Student: What sort of surface does this binder cover on its target, a P-selectin-like protein from Baetidae? The sequences are these.

Target, possibly a single domain: MCQHGCGAFPISGEHLNLTNLETGVYAVRKDLFNWDNVNSFCASHDLQAITLNSQLEFNLISAQLSAEFWTSARYESGEFVWAENSVLLPINSTLWADAEPDDFLTSNRACVKASPELKLFDDDCRRPLWFACEMPESCYV

Starting minibinder, 84 residues: QEQQYERQLERLYEQFEQVQQQAQQQGGQGTQQQQQQLEQLYEQIFRVSAILMQLRKQRREAEGPFGPAARRRRRRRRRRRRHQ

Backbone model:
């Protein structure tokens, strides 16, 4: 079992309200954190900043937040990647809003946010936004 | 004008992070005054970023057929390589 505690079973004794959705278990947070603080917060609870793996997941999280929120993706070494597994987020992905990503394609500071209209944008990593953490896939098995 | 709003937004991000860190040092959510400051800063961030987004959209629309970066990358390099 998870000895380090997945978000549902924290070892540290700290409790986070979790939300069960069809696509997994999440901590949906209406706290205004910059991108780095989101990732640190999720990791400190044995969770990870959300990676949007499907349109269904995107729809479900957007219904919970109904505002812009941080994802785990950022620009690194010439490409956008989802931070958790360094899975490529292609420039031609249909998840990007029209004309996105823009202006920060060469910046190591470009982070990826999601909008309620189910599209991705790059933005300044210092911008405070709502966010979601997700339970790692390894915790389900 | 776009650059001016970008600098303003950067200052707002710095102020927001500073107040937030101070509030976290006091435990919980900080003082009521700090919460009010964060709300005011967030409102300003929202307003300035909306202005900036609109200006960027206008610039991209004005540059569409004449955009130098888009045109450079879509030159017909493939036709030259295909040889006459």
């Amino acid at each position: 079992m998870c000895q380090h505690g997945c978000g549902a079973f924290p070892i540290s004794g700290e409790h986070l309200n979790l939300t069960n959705l069809e696509t997994g278990v999440y901590a949906v947070r209406k706290d205004l954190f910059n991108w780095d603080n989101v990732n640190s917060f999720c990791a400190s609870h044995d969770l990870q900043a959300i990676t949007l793996n499907s349109q269904l997941e995107f729809n479900l999280i957007s219904a919970q937040l109904s505002a812009e929120f941080w994802t785990s993706a950022r620009y690194e070494s010439g490409e956008f990647v989802w931070a958790e597994n360094s899975v490529l987020l292609p420039i031609n992905s249909t998840l990007w809003a029209d004309a996105e990503p823009d202006d920060f394609l060469t910046s190591n500071r470009a982070c990826v946010k999601a909008s309620p209209e189910l599209k991705l944008f790059d933005d300044d990593c210092r911008r405070p936004l709502w966010f979601a953490c997700e339970m790692p896939e390894s915790c389900y098995v | 004008q776009e650059q001016q709003y970008e600098r303003q937004l950067e200052r707002l991000y710095e102020q927001f992070e500073q107040v937030q860190q101070q509030a976290q040092q006091q435990g919980g959510q900080g003082t009521q005054q700090q919460q009010q400051q964060l709300e005011q800063l967030y409102e300003q961030i929202f307003r300035v970023s909306a202005i900036l987004m609109q200006l960027r959209k206008q610039r991209r629309e004005a540059e569409g057929p004449f955009g130098p970066a888009a045109r450079r990358r879509r030159r017909r390099r493939r036709r030259r390589r295909r040889h006459q």

Tutor: Mostly loops, with charged and nonpolar side chains. The binder's first helix lies against the target's Leu32, Phe33 and the stretch from Asp124 to Pro128, while its second reaches Arg127, Asp102 and Asp103. Every structure and binding verdict here is computed, with no experiment behind it.

Student: The first step is Q20M+S49D. Is it predicted to be neutral for binding?

Tutor: No, detrimental. Met20 still touches the target's Phe33 but cannot make Gln20's hydrogen bond to the Leu32 backbone. Asp49 turns a hydrogen bond with the target's Arg127 into a salt bridge, yet the binder's Arg56, Arg59 and Arg60 lose theirs to Asp102 and Asp103. The starting design remains the current lead.

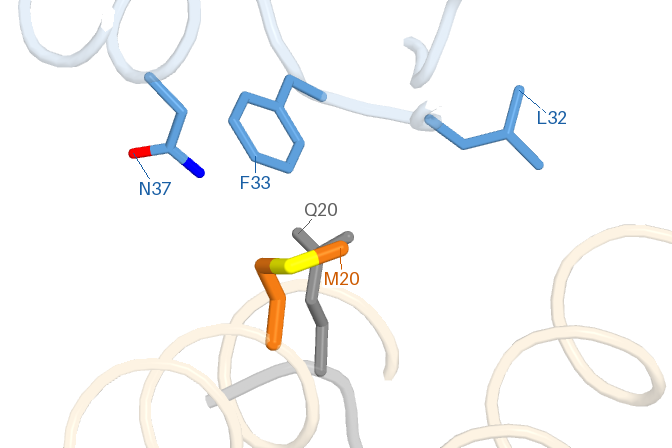
Q20M near the target's Leu32, Phe33 and Asn37, with the old side chain gray, the new one orange and target residues blue. Throughout, dashed lines are the polar contacts of just the one model drawn; a bond that most other predictions lack is treated as absent in the text.

Student: Is modelled binding lower or higher after Y13E+E14A?

Tutor: Neither; essentially the same, though the binder sits differently. Tyr13 lies against the target's Asp124, Arg126, Arg127 and Pro128, whereas Glu13 only grazes its Leu18 and Asn20. Ala14 loses a faint contact with Arg126. The contacts don't explain the tie, and neither replacement is kept.

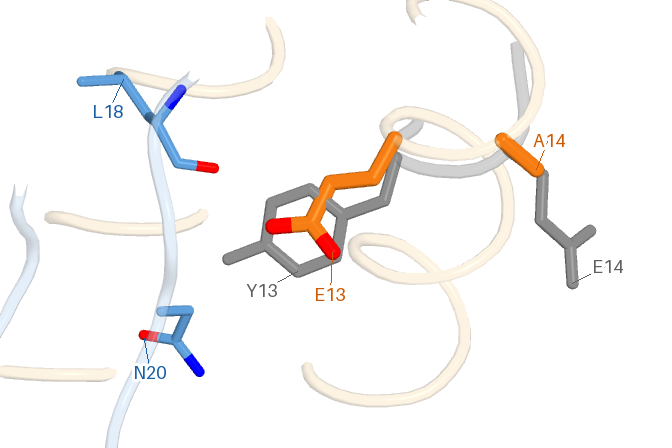
Y13E+E14A near the target's Leu18 and Asn20, with the old binder laid onto the new pose.

Student: Is the E17R+Y42F variant expected to hold the target more tightly?

Tutor: Seemingly not; its grip loosens greatly, and no reliable pose emerges. In the current lead, Glu17 brushes the target's Asn34 and Tyr42 rests on its Leu32. One replacement reverses a charge and the other removes a hydroxyl, but their effects can't be separated.

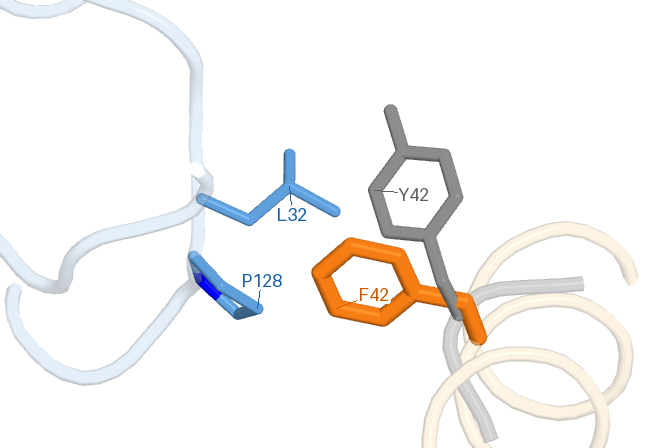
Y42F by the target's Leu32 and Pro128, with the variant laid onto the earlier pose.

Student: Is S49Y+M53K+R76L a neutral change in the predictions?

Tutor: No, it's beneficial, and all three carry forward. Ser49 hydrogen-bonds only to the target's Arg127. The longer Tyr49 bonds to Lys113, Asp123 and Arg127 and lays its ring against the last two. Leu76 brings the third helix onto the target's Ile91, a natural nonpolar partner, while position 53 has no lasting contact either way. The pose shifts, and these gains apparently outweigh the lost bridges to Asp103.

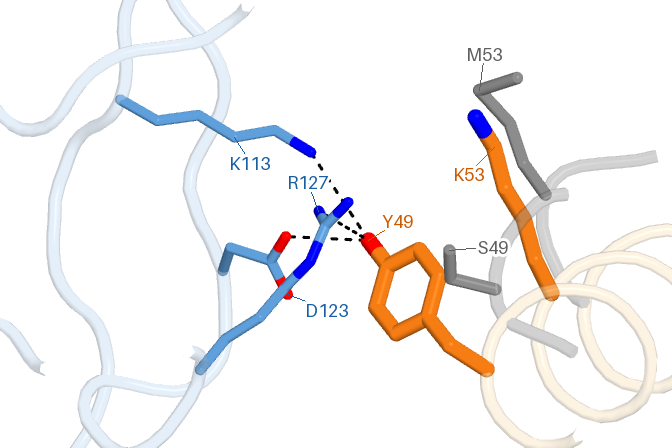
S49Y+M53K with the target's Lys113, Asp123 and Arg127.

Student: Does predicted binding fall or rise with Y13L+Q33S+Y49L?

Tutor: It falls. Leu13 keeps only the target's Arg126 and Pro128 from the tyrosine's partners. Leu49 touches Asp124 and Arg127 but has no hydroxyl for hydrogen bonding. The binder's position 33 stays out of contact. As the pose moves, some salt bridges form and others break, so losing the tyrosines is only a likely cause.

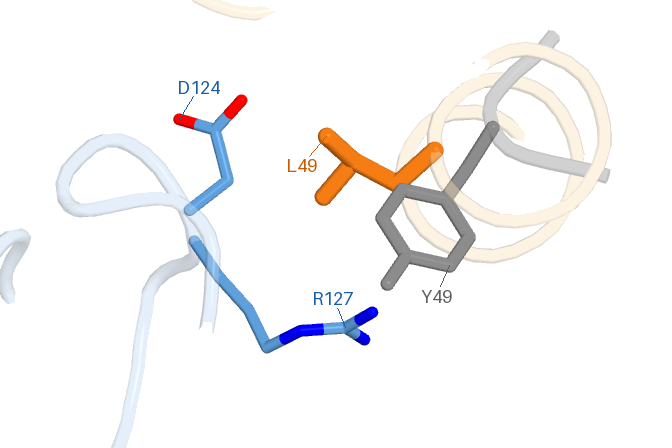
Y49L near the target's Asp124 and Arg127, with the old binder laid onto the new pose.

Student: Does F16M+Q24E give a tighter modelled hold?

Tutor: Seemingly not; it is far looser, with no dependable placement. In the current lead, Phe16 covers the target's Leu32 and Pro128, and Gln24 just skims Phe33. Flexible methionine may fill that nonpolar patch less well than a ring, though the added charge could also matter.

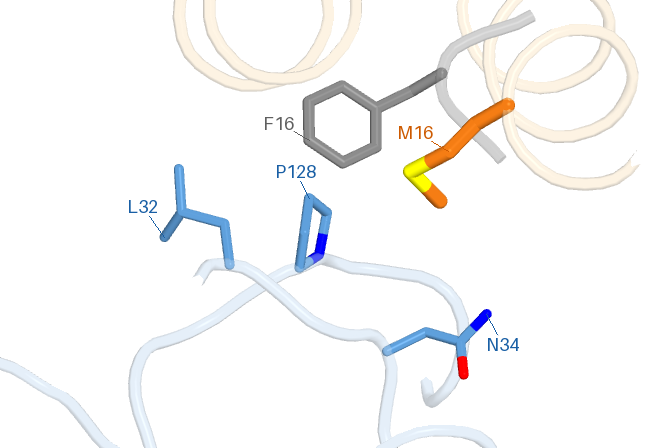
F16M beside the target's Leu32, Asn34 and Pro128.

Student: Is E17R+R77D+R79H computed to be neutral?

Tutor: No, it's very detrimental, leaving the pose uncertain. It alters Arg77, which leans on the target's Ile91, and Arg79, which bonds to the Gly78 backbone. Glu17 lies near the target's Asn34 and Asn37. E17R now appears in two such collapses, which makes it suspect, though never in isolation.

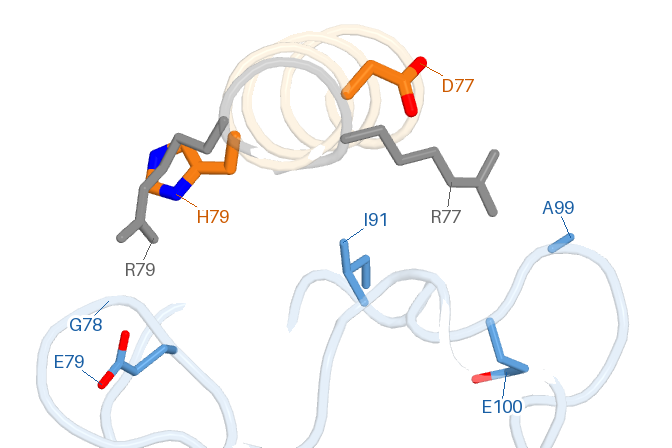
R77D+R79H near the target's Gly78, Glu79, Ile91, Ala99 and Glu100, with the variant laid onto the earlier pose.

Student: After E10S+Y42N, is expected binding lower or higher?

Tutor: Lower. Glu10 packs against the target's Arg126 and pairs with its charge, while Ser10 offers just a hydrogen bond. Tyr42 spans the target's Leu32 and Pro128, but Asn42 reaches only Leu32. Both shorter side chains give something up, so either may contribute.

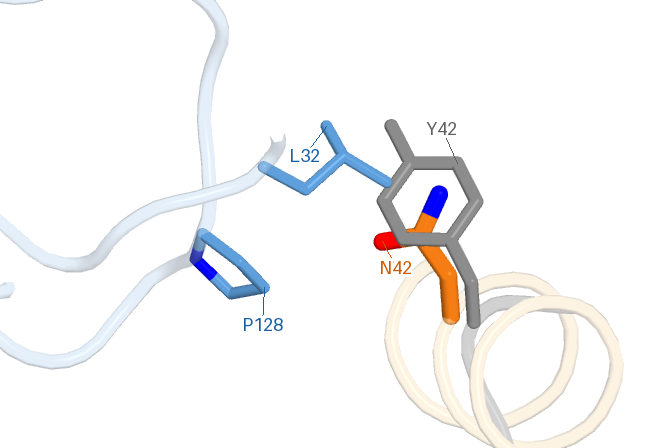
Y42N with the target's Leu32 and Pro128.

Student: Is the Q29V+P68F variant predicted to cling more tightly?

Tutor: Seemingly not; its hold weakens. Neither position has a steady target contact, before or after. Yet the pose shifts, and the binder's Arg73 leaves Ala99 while Leu76 and Arg77 leave Ile91. Perhaps changing a loop residue or a third-helix proline alters how that helix is presented.

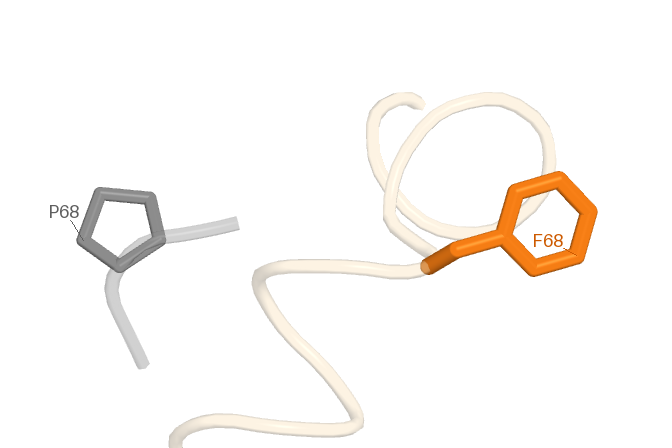
P68F with the old binder laid onto the new pose and no target residue near enough to draw.

Student: Would Y49R+R72I be neutral for modelled binding?

Tutor: No, detrimental. Arg49 forms a salt bridge with the target's Asp123, but loses the tyrosine's hydrogen bonds and puts positive charge near Lys113 and Arg127, probably a poor trade. Ile72 settles on the target's Leu105, where Arg72 only brushed Asp103 and Thr106. The binder also shifts, losing Arg60's bridge to Asp102 and Arg77's contact with Ile91.

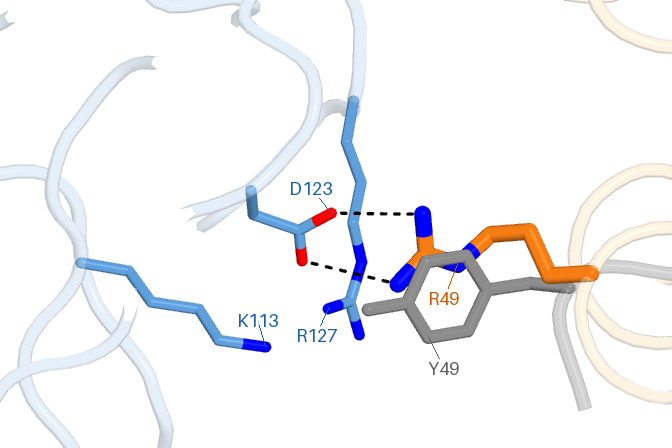
Y49R among the target's Lys113, Asp123 and Arg127.

Student: Is predicted binding lower or higher with Y13L+R73N?

Tutor: Much lower, with no trustworthy pose. Besides Tyr13's broad contact, this changes Arg73, which stretches along the target's Ala99, Pro101 and Asp102. The earlier variant with Y13L still finds a pose, so the shorter Asn73 is a plausible cause, although the accompanying replacements differ.

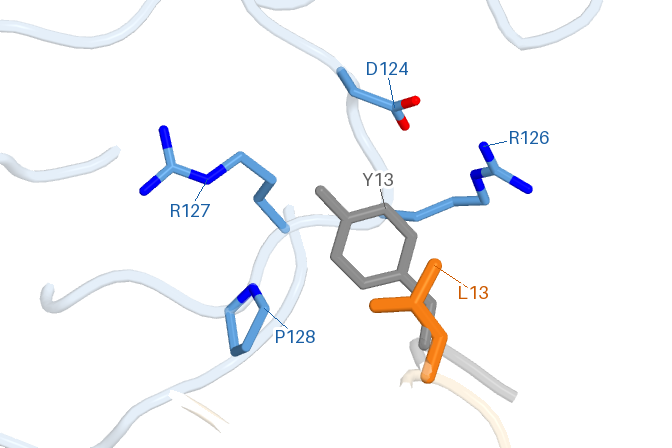
Y13L by the target's Asp124, Arg126, Arg127 and Pro128.

Student: Should A69V+R80Q tighten the computed grip?

Tutor: Seemingly yes, and it becomes the current lead. Ala69 touches only the target's Phe104; the bulkier Val69 adds Asp102 and Leu105. Arg80 simply rests on the target's Ile91, whereas Gln80 fits against Leu88, Pro90 and Ile91, its amide bonding to Glu79 and the Ile91 backbone. The binder's Arg56 also regains its bridge to Asp103. Either replacement could be responsible.

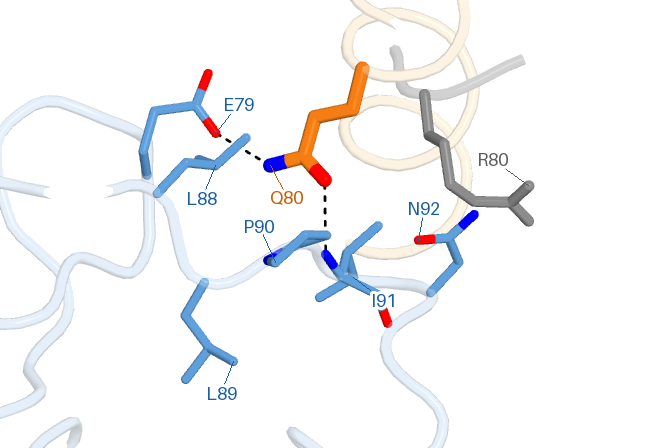
R80Q with the target's Glu79 and its loop from Leu88 to Asn92.

Student: Is E6D+E10D+Q80D neutral, according to the predictions?

Tutor: No, it's harmful. Asp6 switches its salt bridge from the target's Arg109 to Arg126, and Asp10 keeps the Arg126 bridge but loses its packing. Asp80 retains Pro90 and the Ile91 backbone bond, yet loses Leu88 and the bond to the target's Glu79, which it may repel. Shorter reach probably matters too.

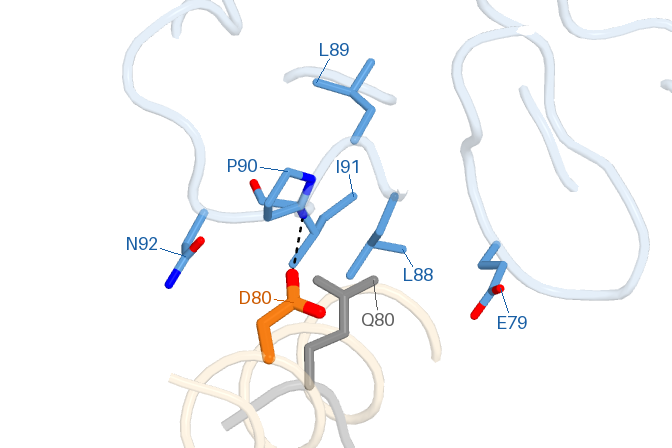
Q80D with the target's Glu79 and its loop from Leu88 to Asn92.

Student: Does modelled binding go down or up after Y49E+R79Y?

Tutor: Down, by a lot. Glu49 bridges to the target's Arg127 but abandons Lys113 and Asp123. The binder's Arg79 bonds to the Gly78 backbone and pairs with the target's Glu79, which Tyr79 hardly reaches. Two polar networks thin out together, and the bridge from Arg56 to Asp103 goes as well.

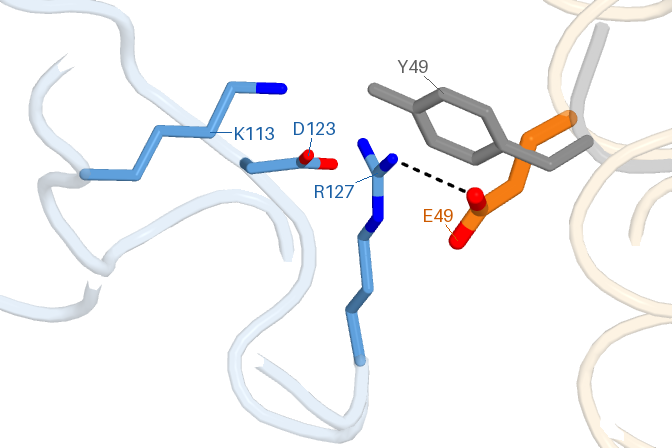
Y49E among the target's Lys113, Asp123 and Arg127.

Student: Is the R72A+R77Y variant expected to hold on more tightly?

Tutor: Seemingly yes, so both are kept. Ala72 gives up a hydrogen bond to the target's Phe104 backbone but still nestles against Phe104 and Leu105, suggesting a small side chain suffices. Tyr77 extends the arginine's Ile91 contact to Asn92. Its ring may cover that loop better, though the credit can't be divided. Meanwhile the binder's Phe16 slips off Leu32, and Gln80 off Pro90.

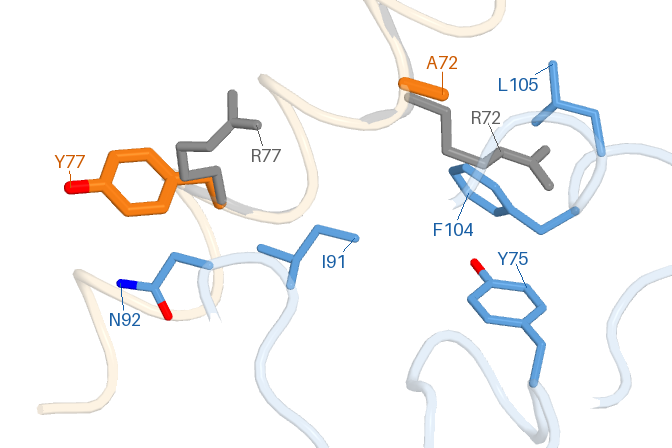
R72A+R77Y with the target's Tyr75, Ile91, Asn92, Phe104 and Leu105.

Student: Is F16W+R56H neutral as far as predicted binding goes?

Tutor: Yes, about neutral, and the current lead stays. The larger Trp16 reaches the target's Leu32 as well as Pro128. His56 loses the arginine's bridge to Asp103, but also its like-charge approach to the target's Arg109. Elsewhere the binder's Lys53 gains a bridge to Asp123 and Arg60 loses one to Asp102. Gains and losses may cancel.

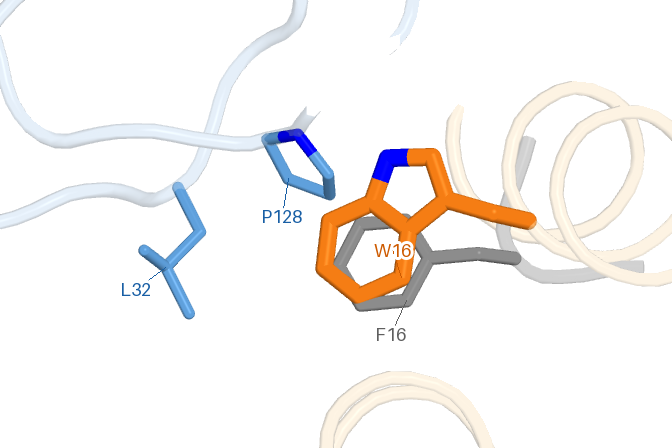
F16W against the target's Leu32 and Pro128.

Student: Is computed binding lower or higher following Y49F+Y77T?

Tutor: Lower. Phe49 keeps the ring against the target's Asp123 and Arg127, but without a hydroxyl the hydrogen bonds to them and Lys113 vanish. Thr77 scarcely reaches the target's Ile91 and loses Asn92. Both losses plausibly count.

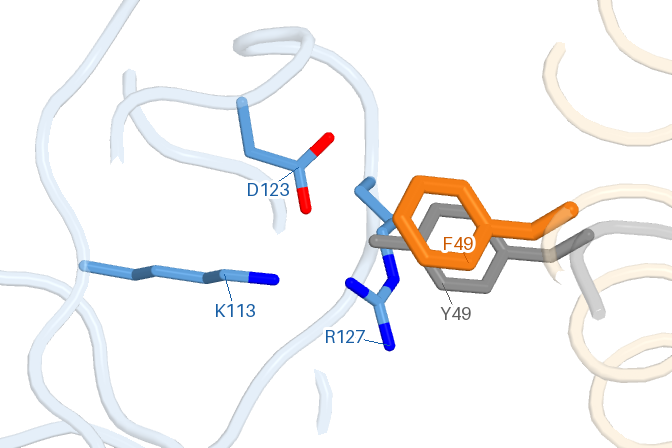
Y49F with the target's Lys113, Asp123 and Arg127.

Student: Which design comes out best overall?

Tutor: The one carrying S49Y+M53K+A69V+R72A+R76L+R77Y+R80Q. It is predicted to bind far better than the start, with a confidently modelled interface.

Its sequence is: QEQQYERQLERLYEQFEQVQQQAQQQGGQGTQQQQQQLEQLYEQIFRVYAILKQLRKQRREAEGPFGPVARARRRLYRRQRRHQ

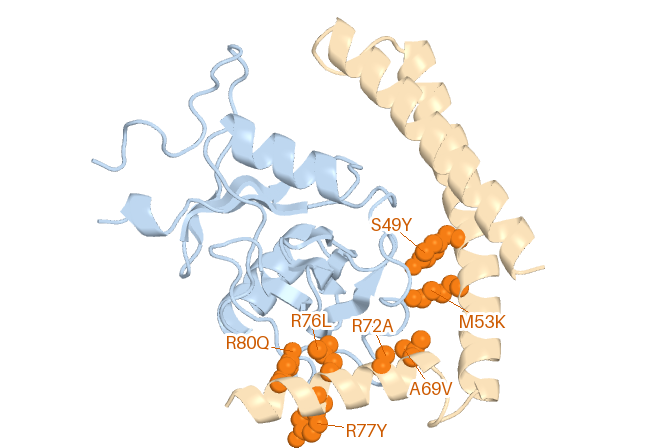
The final complex, with the target pale blue, the binder pale orange and side chains that differ from the start as orange spheres.

Student: So what does this target want from a binder?

Tutor: The predictions favor contact from all three helices, though paired and triple replacements leave individual roles as inferences. On the second helix, Tyr49 offers both a ring and a neutral hydroxyl to the mixed charges of the target's Lys113, Asp123 and Arg127. Arg56 and Arg60 meet the acidic Asp103 and Asp102.

The third helix favors compact nonpolar residues at 69 and 72 against the target's loop from Asp102 to Leu105, Leu76 and Tyr77 over Ile91, and a glutamine at 80 for Glu79 and the Ile91 backbone. Arg73 and Arg79 supply long side chains that bond to the target's backbone.

On the first helix, glutamates at 6 and 10 suit the target's Arg109 and Arg126, and Gln20 bonds to the Leu32 backbone. Rings at 13 and 16, joined by Tyr42, surround Pro128, although Tyr13 can be lost without evident cost in a different pose.

The predictions argue against putting a charge at 49 or removing its hydroxyl, placing arginine at 17, and shortening the side chains at 10, 42, 73 or 77. They also caution against assuming that a residue away from the target is free to change.